# Fitting a minibinder to an Anabaena SbsA Ig-like domain

This site posed two chemical problems at once: an exposed strand edge with backbone groups available for hydrogen bonding, and beside it a hydrophobic surface to be shielded from water. The target was an SbsA Ig-like domain-containing protein from Anabaena, and the binder was an 86-residue minibinder. Every structure and every verdict on binding came from a computed model of the interface, and none was measured.

Target sequence: MPQPTFSDLFDNNTTLISSADFDAPTKTLTVVFSDAVTATQAFGAIVQSGQEWLVQNTDQSVNLASSAPTRNTSSRNGVAKDQINLSFQVYAPASDITYDPLQL

Starting binder: SKYRIIIEMKIKKNEEVVKKLKENFPNVEIKEDEDYYTVIIGRESFKSKNTPLSLFLSALLDILKLAKIDGDIPIPGELKNFFDFD

At the start, binder R4, I6 and E8 in strand 1 paired with the backbone of target K27, L29, V31 and F33, while binder helix 2 covered the hydrophobic surface. Each candidate was made from the best design so far, called the parent, and compared with it. All mutations were in the binder.

## 1. L60A and F82K

With L60A and F82K, predicted binding was essentially unchanged. Binder L60 had rested against target F43, I46 and V47, which the short alanine only grazed. Position 82 had no consistent target contact with either side chain. The leucine's bulk therefore seemed dispensable in this background. The starting design remained the parent.

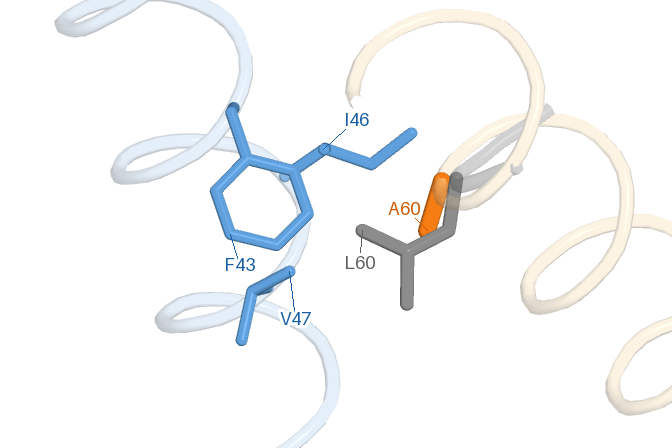
L60A beside target F43, I46 and V47, with the old side chain in gray, the new one in orange and target residues in blue. Only one of the repeated predictions is pictured each time, with dashes for its possible hydrogen bonds; only those that persist from model to model count as bonds in the text.

## 2. L55Y, I63D and P74E

Combining L55Y, I63D and P74E sent computed binding down sharply. Binder L55 had covered target F6 and F22, and binder I63 had sat among target F33, A42 and F43, while binder P74 had no regular partner. The candidate could not be placed reliably on the target. Burying aspartate's charge among nonpolar groups was a plausible cause, but the three mutations were not separated.

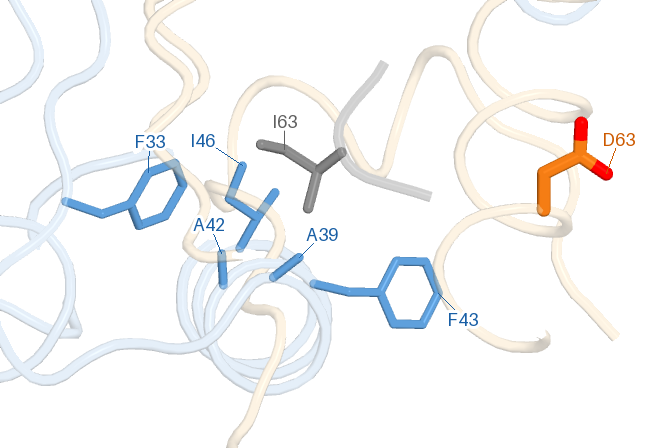
I63D, with the variant laid onto the parent's pose, among target F33, A39, A42, F43 and I46.

## 3. K10P, K12E and I73V

Predicted affinity decreased with K10P, K12E and I73V. Binder K10 had formed a salt bridge with target D35, whereas binder K12 made no lasting contact and binder I73 only brushed target T40. Proline lacks both lysine's charge and a backbone NH, so it may have suited this strand poorly. The modelled pose was too uncertain to check that.

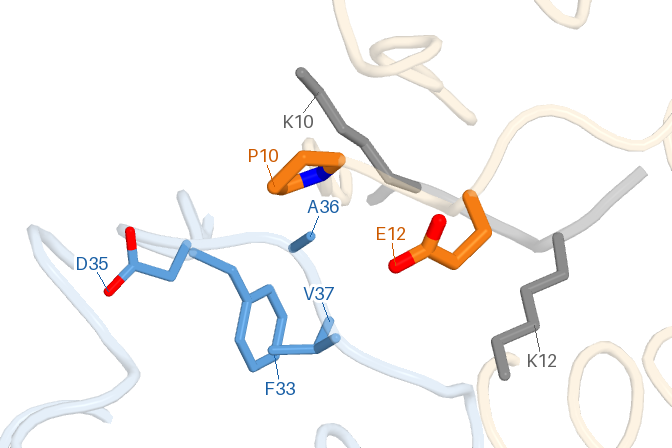
K10P and K12E, shown with target F33, D35, A36 and V37.

## 4. S58H

S58H alone improved predicted binding. The serine in binder helix 2 had just reached target L102, and the histidine found no persistent partner. Elsewhere, binder I5 gained contact with target L29, while binder A59 and L60 loosened from target F10 and I46, respectively. These contacts did not explain the gain. The S58H candidate became the parent.

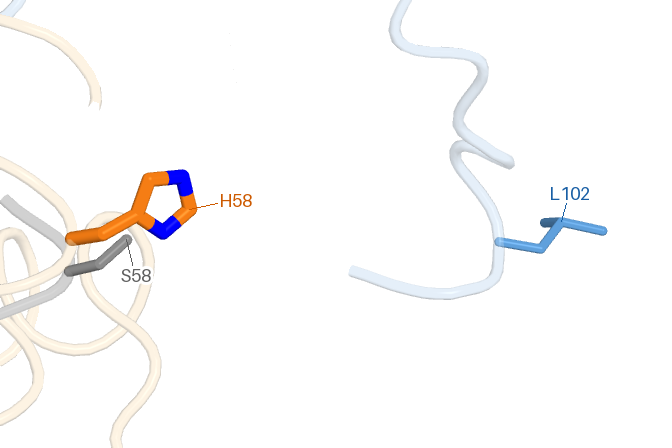
S58H, shown with target L102.

## 5. I63F

I63F caused a large decrease in predicted affinity. The isoleucine had nestled among target F33, A42, F43 and I46, and no dependable pose emerged with phenylalanine. Hydrophobic character alone was evidently insufficient here, and the rigid ring was probably too large for the space.

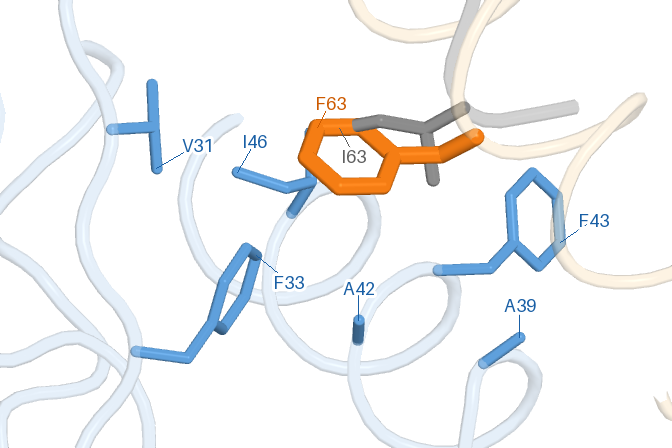
I63F among target V31, F33, A39, A42, F43 and I46.

## 6. K10P and L60Q

Computed binding went down when K10P was paired with L60Q. Proline lay against target S34, D35 and V37 but could not replace the lysine's salt bridge to D35. At binder position 60, glutamine contacted target I46 where leucine had contacted target F43. Either the lost charge pair or the added polarity could have mattered, and this candidate alone could not distinguish them.

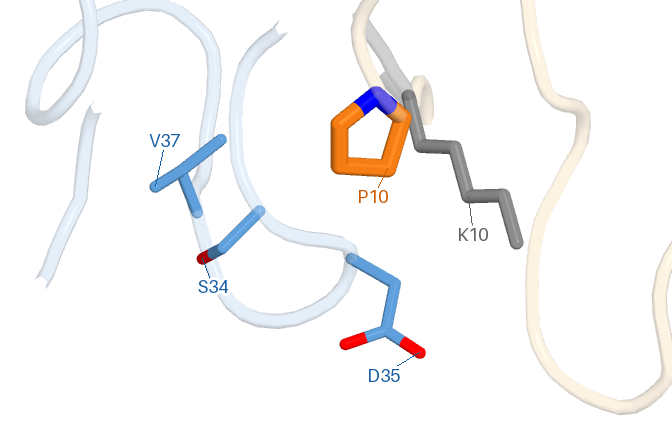
K10P beside target S34, D35 and V37.

## 7. I73F

I73F left predicted affinity about where it was. This binder loop residue exchanged a contact with target F43 for one with target T40, and binder T51 picked up target Q3. The larger side chain appeared to trade partners without a net benefit, and it was not kept.

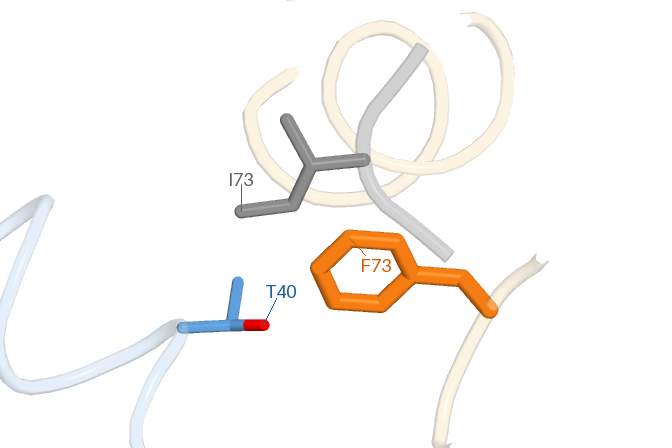
I73F near target T40, with the old binder laid onto the new pose.

## 8. L60Q

On its own, L60Q made no appreciable difference to computed binding. Glutamine reached target F43, I46 and V47, where leucine had engaged only F43, so a wider reach did not bring a gain. Its methylene groups may have supplied enough nonpolar surface. Because candidate 6 had the same parent, this result pointed to K10P as the likelier liability there. The parent retained L60.

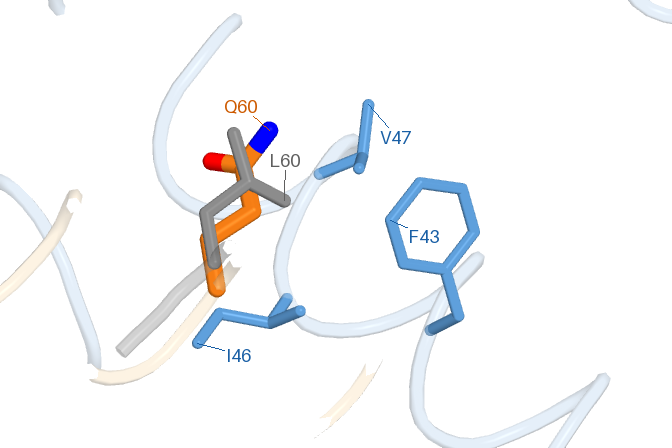
L60Q beside target F43, I46 and V47.

## 9. T51P, A59V and I63L

Predicted affinity increased with T51P, A59V and I63L, all in binder helix 2. Valine at 59 settled against target F10 and I46, which alanine had hardly reached. Leucine at 63 kept the isoleucine's partners, target F33, A42, F43 and I46. Proline at 51 lightly touched target F6, where threonine had made no regular contact. Binder L55 also gained target L29, and binder F56 gained target F88.

Better filling at 59 was a reasonable explanation, and proline often suits the first turn of a helix, but no mutation was isolated. All three were carried forward.

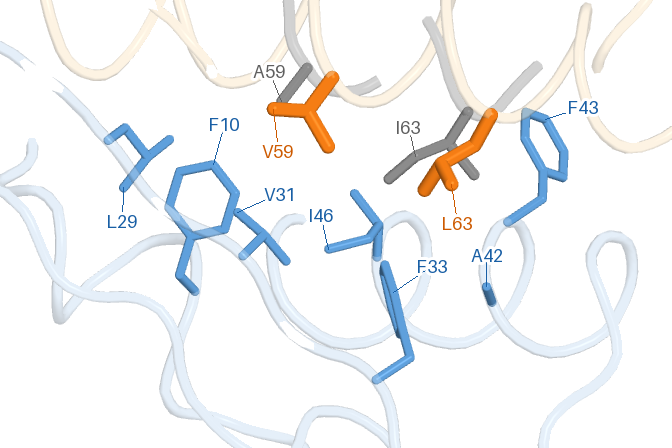
I63L and A59V, shown with target F10, F33, A42, F43 and I46.

## 10. V18A and L53V

V18A together with L53V made computed binding go up. Position 18, in binder helix 1, had no stable target contact before or after. At 53, valine kept target P4 and L64 but gave up target V62, while binder L57 gained target V90 and binder L55 lost target F22. A shorter side chain may have let helix 2 settle differently, though an indirect effect of V18A remained possible. Both mutations entered the parent.

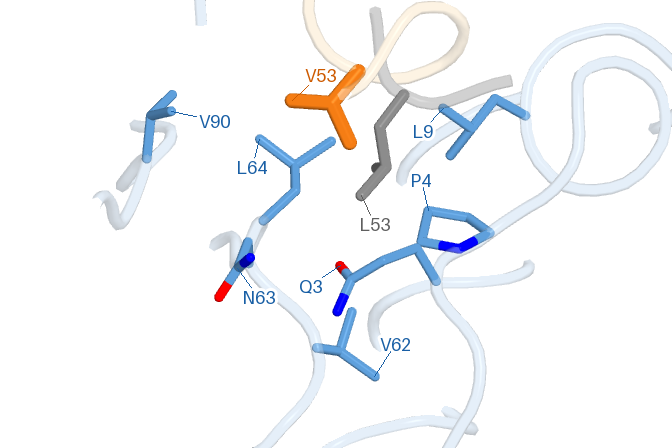
L53V, shown with target P4, V62, L64 and V90.

## 11. I7F and L66N

The candidate carrying I7F and L66N had reduced predicted binding. Binder residue 7 moved from target F33 to target F10, L29 and V31, and asparagine at 66 lost the leucine's contact with target A39. The whole pose shifted: binder I6 replaced binder R4 as the backbone partner of target K27, and binder Y3 left target F22 and K27. This looked like a slip in strand register, perhaps to accommodate the ring, although L66N could also have contributed.

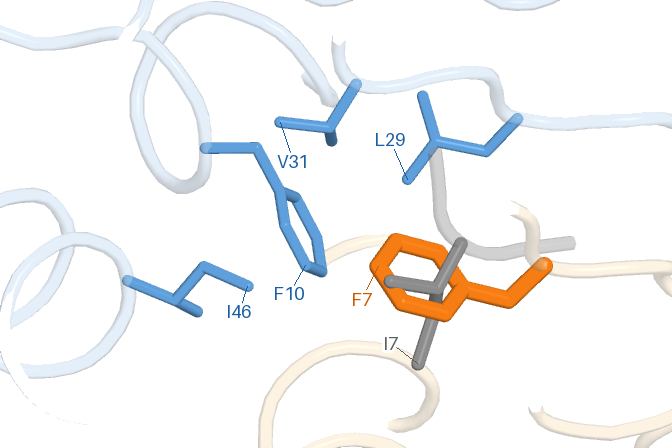
I7F with target F10, L29, V31 and I46, the old binder laid onto the new pose.

## 12. S1L, F82W and F85K

S1L, F82W and F85K together lowered predicted affinity. In this parent the binder's C-terminal region lay on the target, with F82 against target L16, Q41, G44, A45 and Q48. Tryptophan sat differently, against target V47, Q48, Q51, P69 and L86. Lysine at 85 lost the phenylalanine's contacts with target P69, T70, R71 and I84, while leucine at 1 made firmer contact than serine with target K27. The displaced ring at 82 was one possible cause, but the effects were entangled.

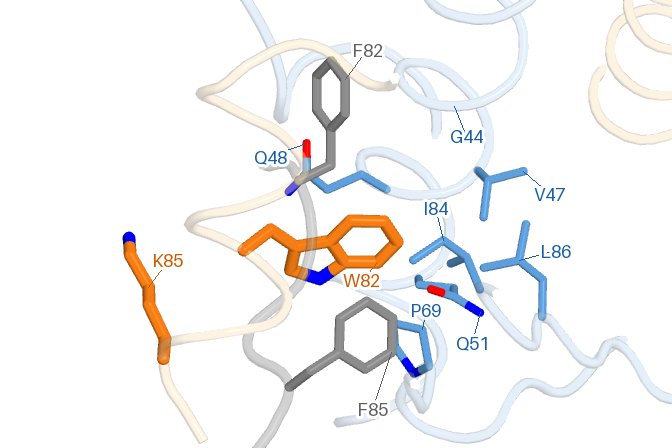
F82W and F85K, shown with target V47, Q48, Q51, P69, I84 and L86.

## 13. P52T

With P52T, computed binding went down. Threonine kept the proline's contacts with target P4, T5 and F6, and even added a hydrogen bond to the backbone of P4. Further along the helix, binder L57 lost target V90. Proline's compact ring and restricted backbone near the start of helix 2 may have been worth more than the new bond.

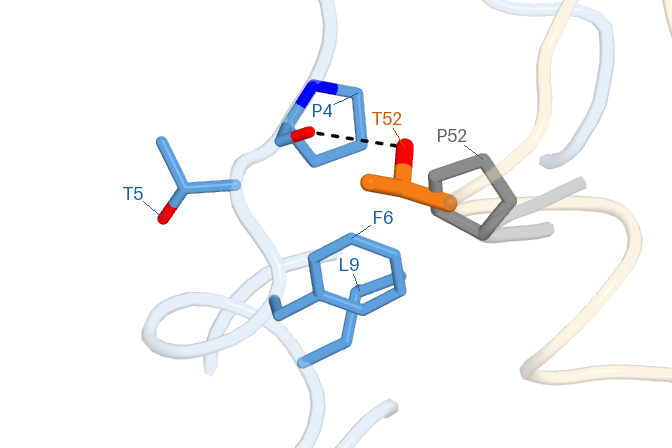
P52T beside target P4, T5, F6 and L9.

## 14. P52L

P52L greatly reduced predicted binding. Leucine retained target P4 and F6, dropped target T5 and extended to target Q3 and L9. Its neighbours suffered: binder N50 lost its hydrogen bond to target Q3, and binder V53 came away from target P4. Taken with P52T, this suggested a snug fit around proline that a longer side chain disturbed more severely.

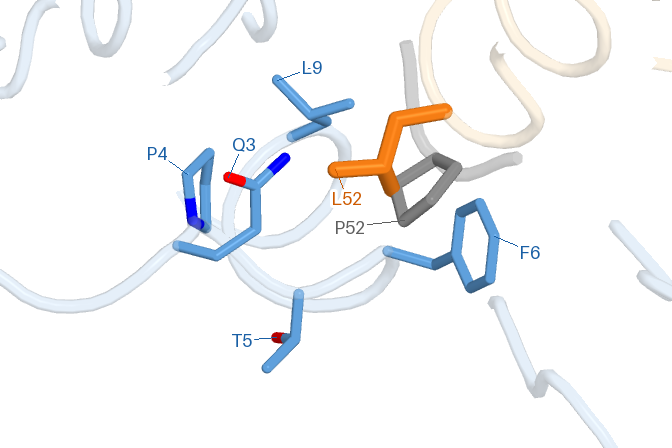
P52L among target Q3, P4, T5, F6 and L9.

## 15. N50M

Predicted affinity held roughly steady with N50M. The asparagine in this binder loop had hydrogen-bonded to target Q3, whereas methionine leaned on target N63. Either the new contact compensated or the bond was worth little, as is common when water competes for the same groups. The parent kept N50.

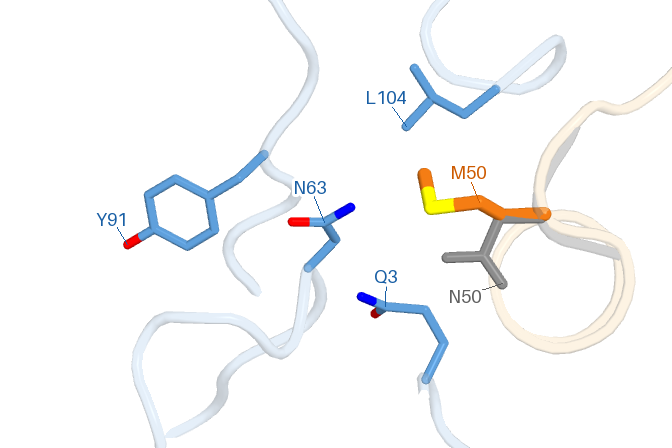
N50M, shown with target Q3, N63, Y91 and L104.

## 16. K2D and F56L

Computed binding fell steeply with K2D and F56L. Binder position 2 only skimmed the target around K27 in either form. Binder F56, however, had spanned target L9, F10, I46, G50, L64 and F88, and leucine kept only L9, F10 and G50. Binder L57 and L60 also lost target V90 and F88, respectively. An underfilled hydrophobic pocket was the likeliest explanation, although the charge reversal at 2 was not tested separately.

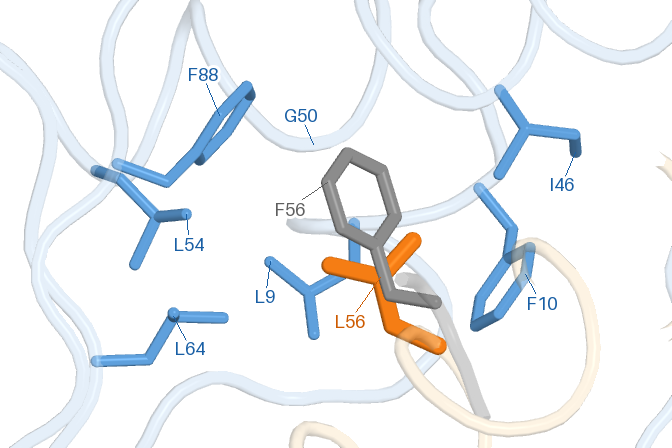
F56L among target L9, F10, I46, G50, L64 and F88.

## 17. Y36K, N50T and F85E

Y36K, N50T and F85E left predicted binding about the same. Binder position 36 stayed at the fringe near target A36, and threonine at 50 lost the hydrogen bond to target Q3. Glutamate at 85 gave up contact with target P69, T70, R71 and I84. Binder F85 thus seemed less important than its contacts implied, which shifted suspicion in candidate 12 toward F82W. None of these mutations was adopted.

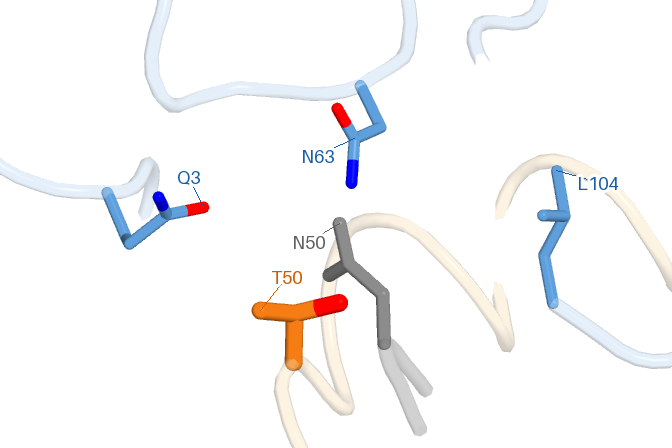
N50T, shown with target Q3, N63 and L104.

## 18. A67E

A67E decreased predicted affinity. Alanine in binder helix 2 had rested on target A39, and glutamate kept that contact while adding a hydrogen bond to target T40. Meanwhile, binder M9 lost target A39 and binder L57 lost target V90. Crowding, or the cost of stripping water from a carboxylate, may have outweighed the added bond.

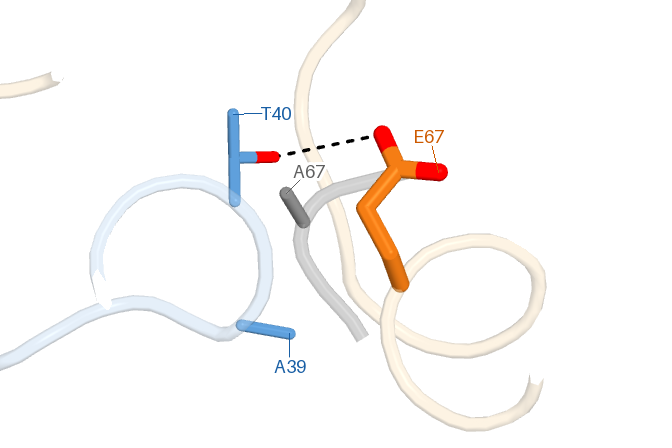
A67E beside target A39 and T40.

## 19. V53Y and F83V

Predicted binding was reduced by V53Y with F83V. Tyrosine added target V62 to the valine's partners, target P4 and L64, but binder F56 and L57 both lost target L64. Valine at 83 kept none of the phenylalanine's contacts with target V47, Q48, P69 and L86. Too much bulk at 53, too little at 83, or both could have been responsible. The parent was retained.

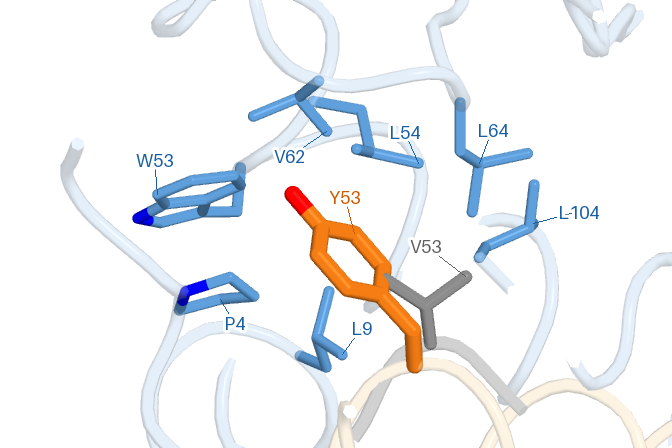
V53Y, shown with target P4, L9, V62 and L64.

## The resulting design and what the target wants

The best design was candidate 10, which carried V18A, T51P, L53V, S58H, A59V and I63L. Its predicted binding was greatly improved over the start, and its interface was modelled with confidence.

Final binder: SKYRIIIEMKIKKNEEVAKKLKENFPNVEIKEDEDYYTVIIGRESFKSKNPPVSLFLHVLLDLLKLAKIDGDIPIPGELKNFFDFD

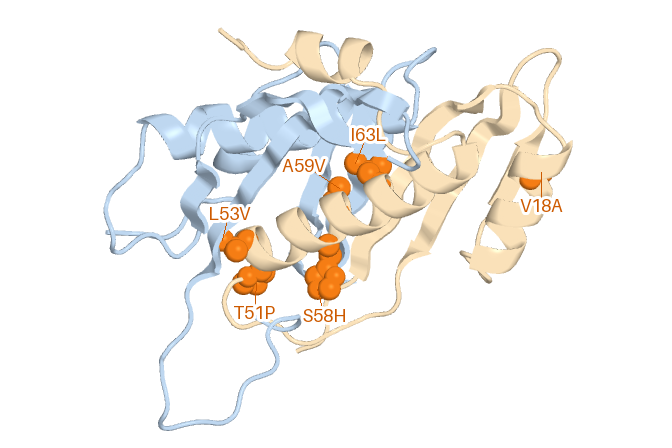
The final complex, with the target in pale blue, the binder in pale orange and side chains that differ from the start as orange spheres.

The predictions favored a binder strand paired in register with target K27 through F33, followed by a lysine at binder position 10 facing target D35. Beside it, they favored a closely fitted hydrophobic helix: proline at 52 against target P4 to F6, phenylalanine at 56 reaching target L64 and F88, and leucine or isoleucine at 63 against target F33 and F43. Valines at 53 and 59 belonged to improved candidates, though neither was tested alone. Phenylalanines at 82 and 83 covered the surface around target Q48, and their support also came only from combined mutations.

Binder positions 50, 60, 73 and 85 tolerated substitution in at least one background. The predictions argued against replacing proline at 52, or putting an aromatic ring at 63 or glutamate at 67. Less directly, they also disfavored charge at 63, proline at 10, a smaller side chain at 56 and extra bulk at 7 or 53. Overall, they favored nonpolar side chains sized to their pockets over added hydrogen bonds at the rim.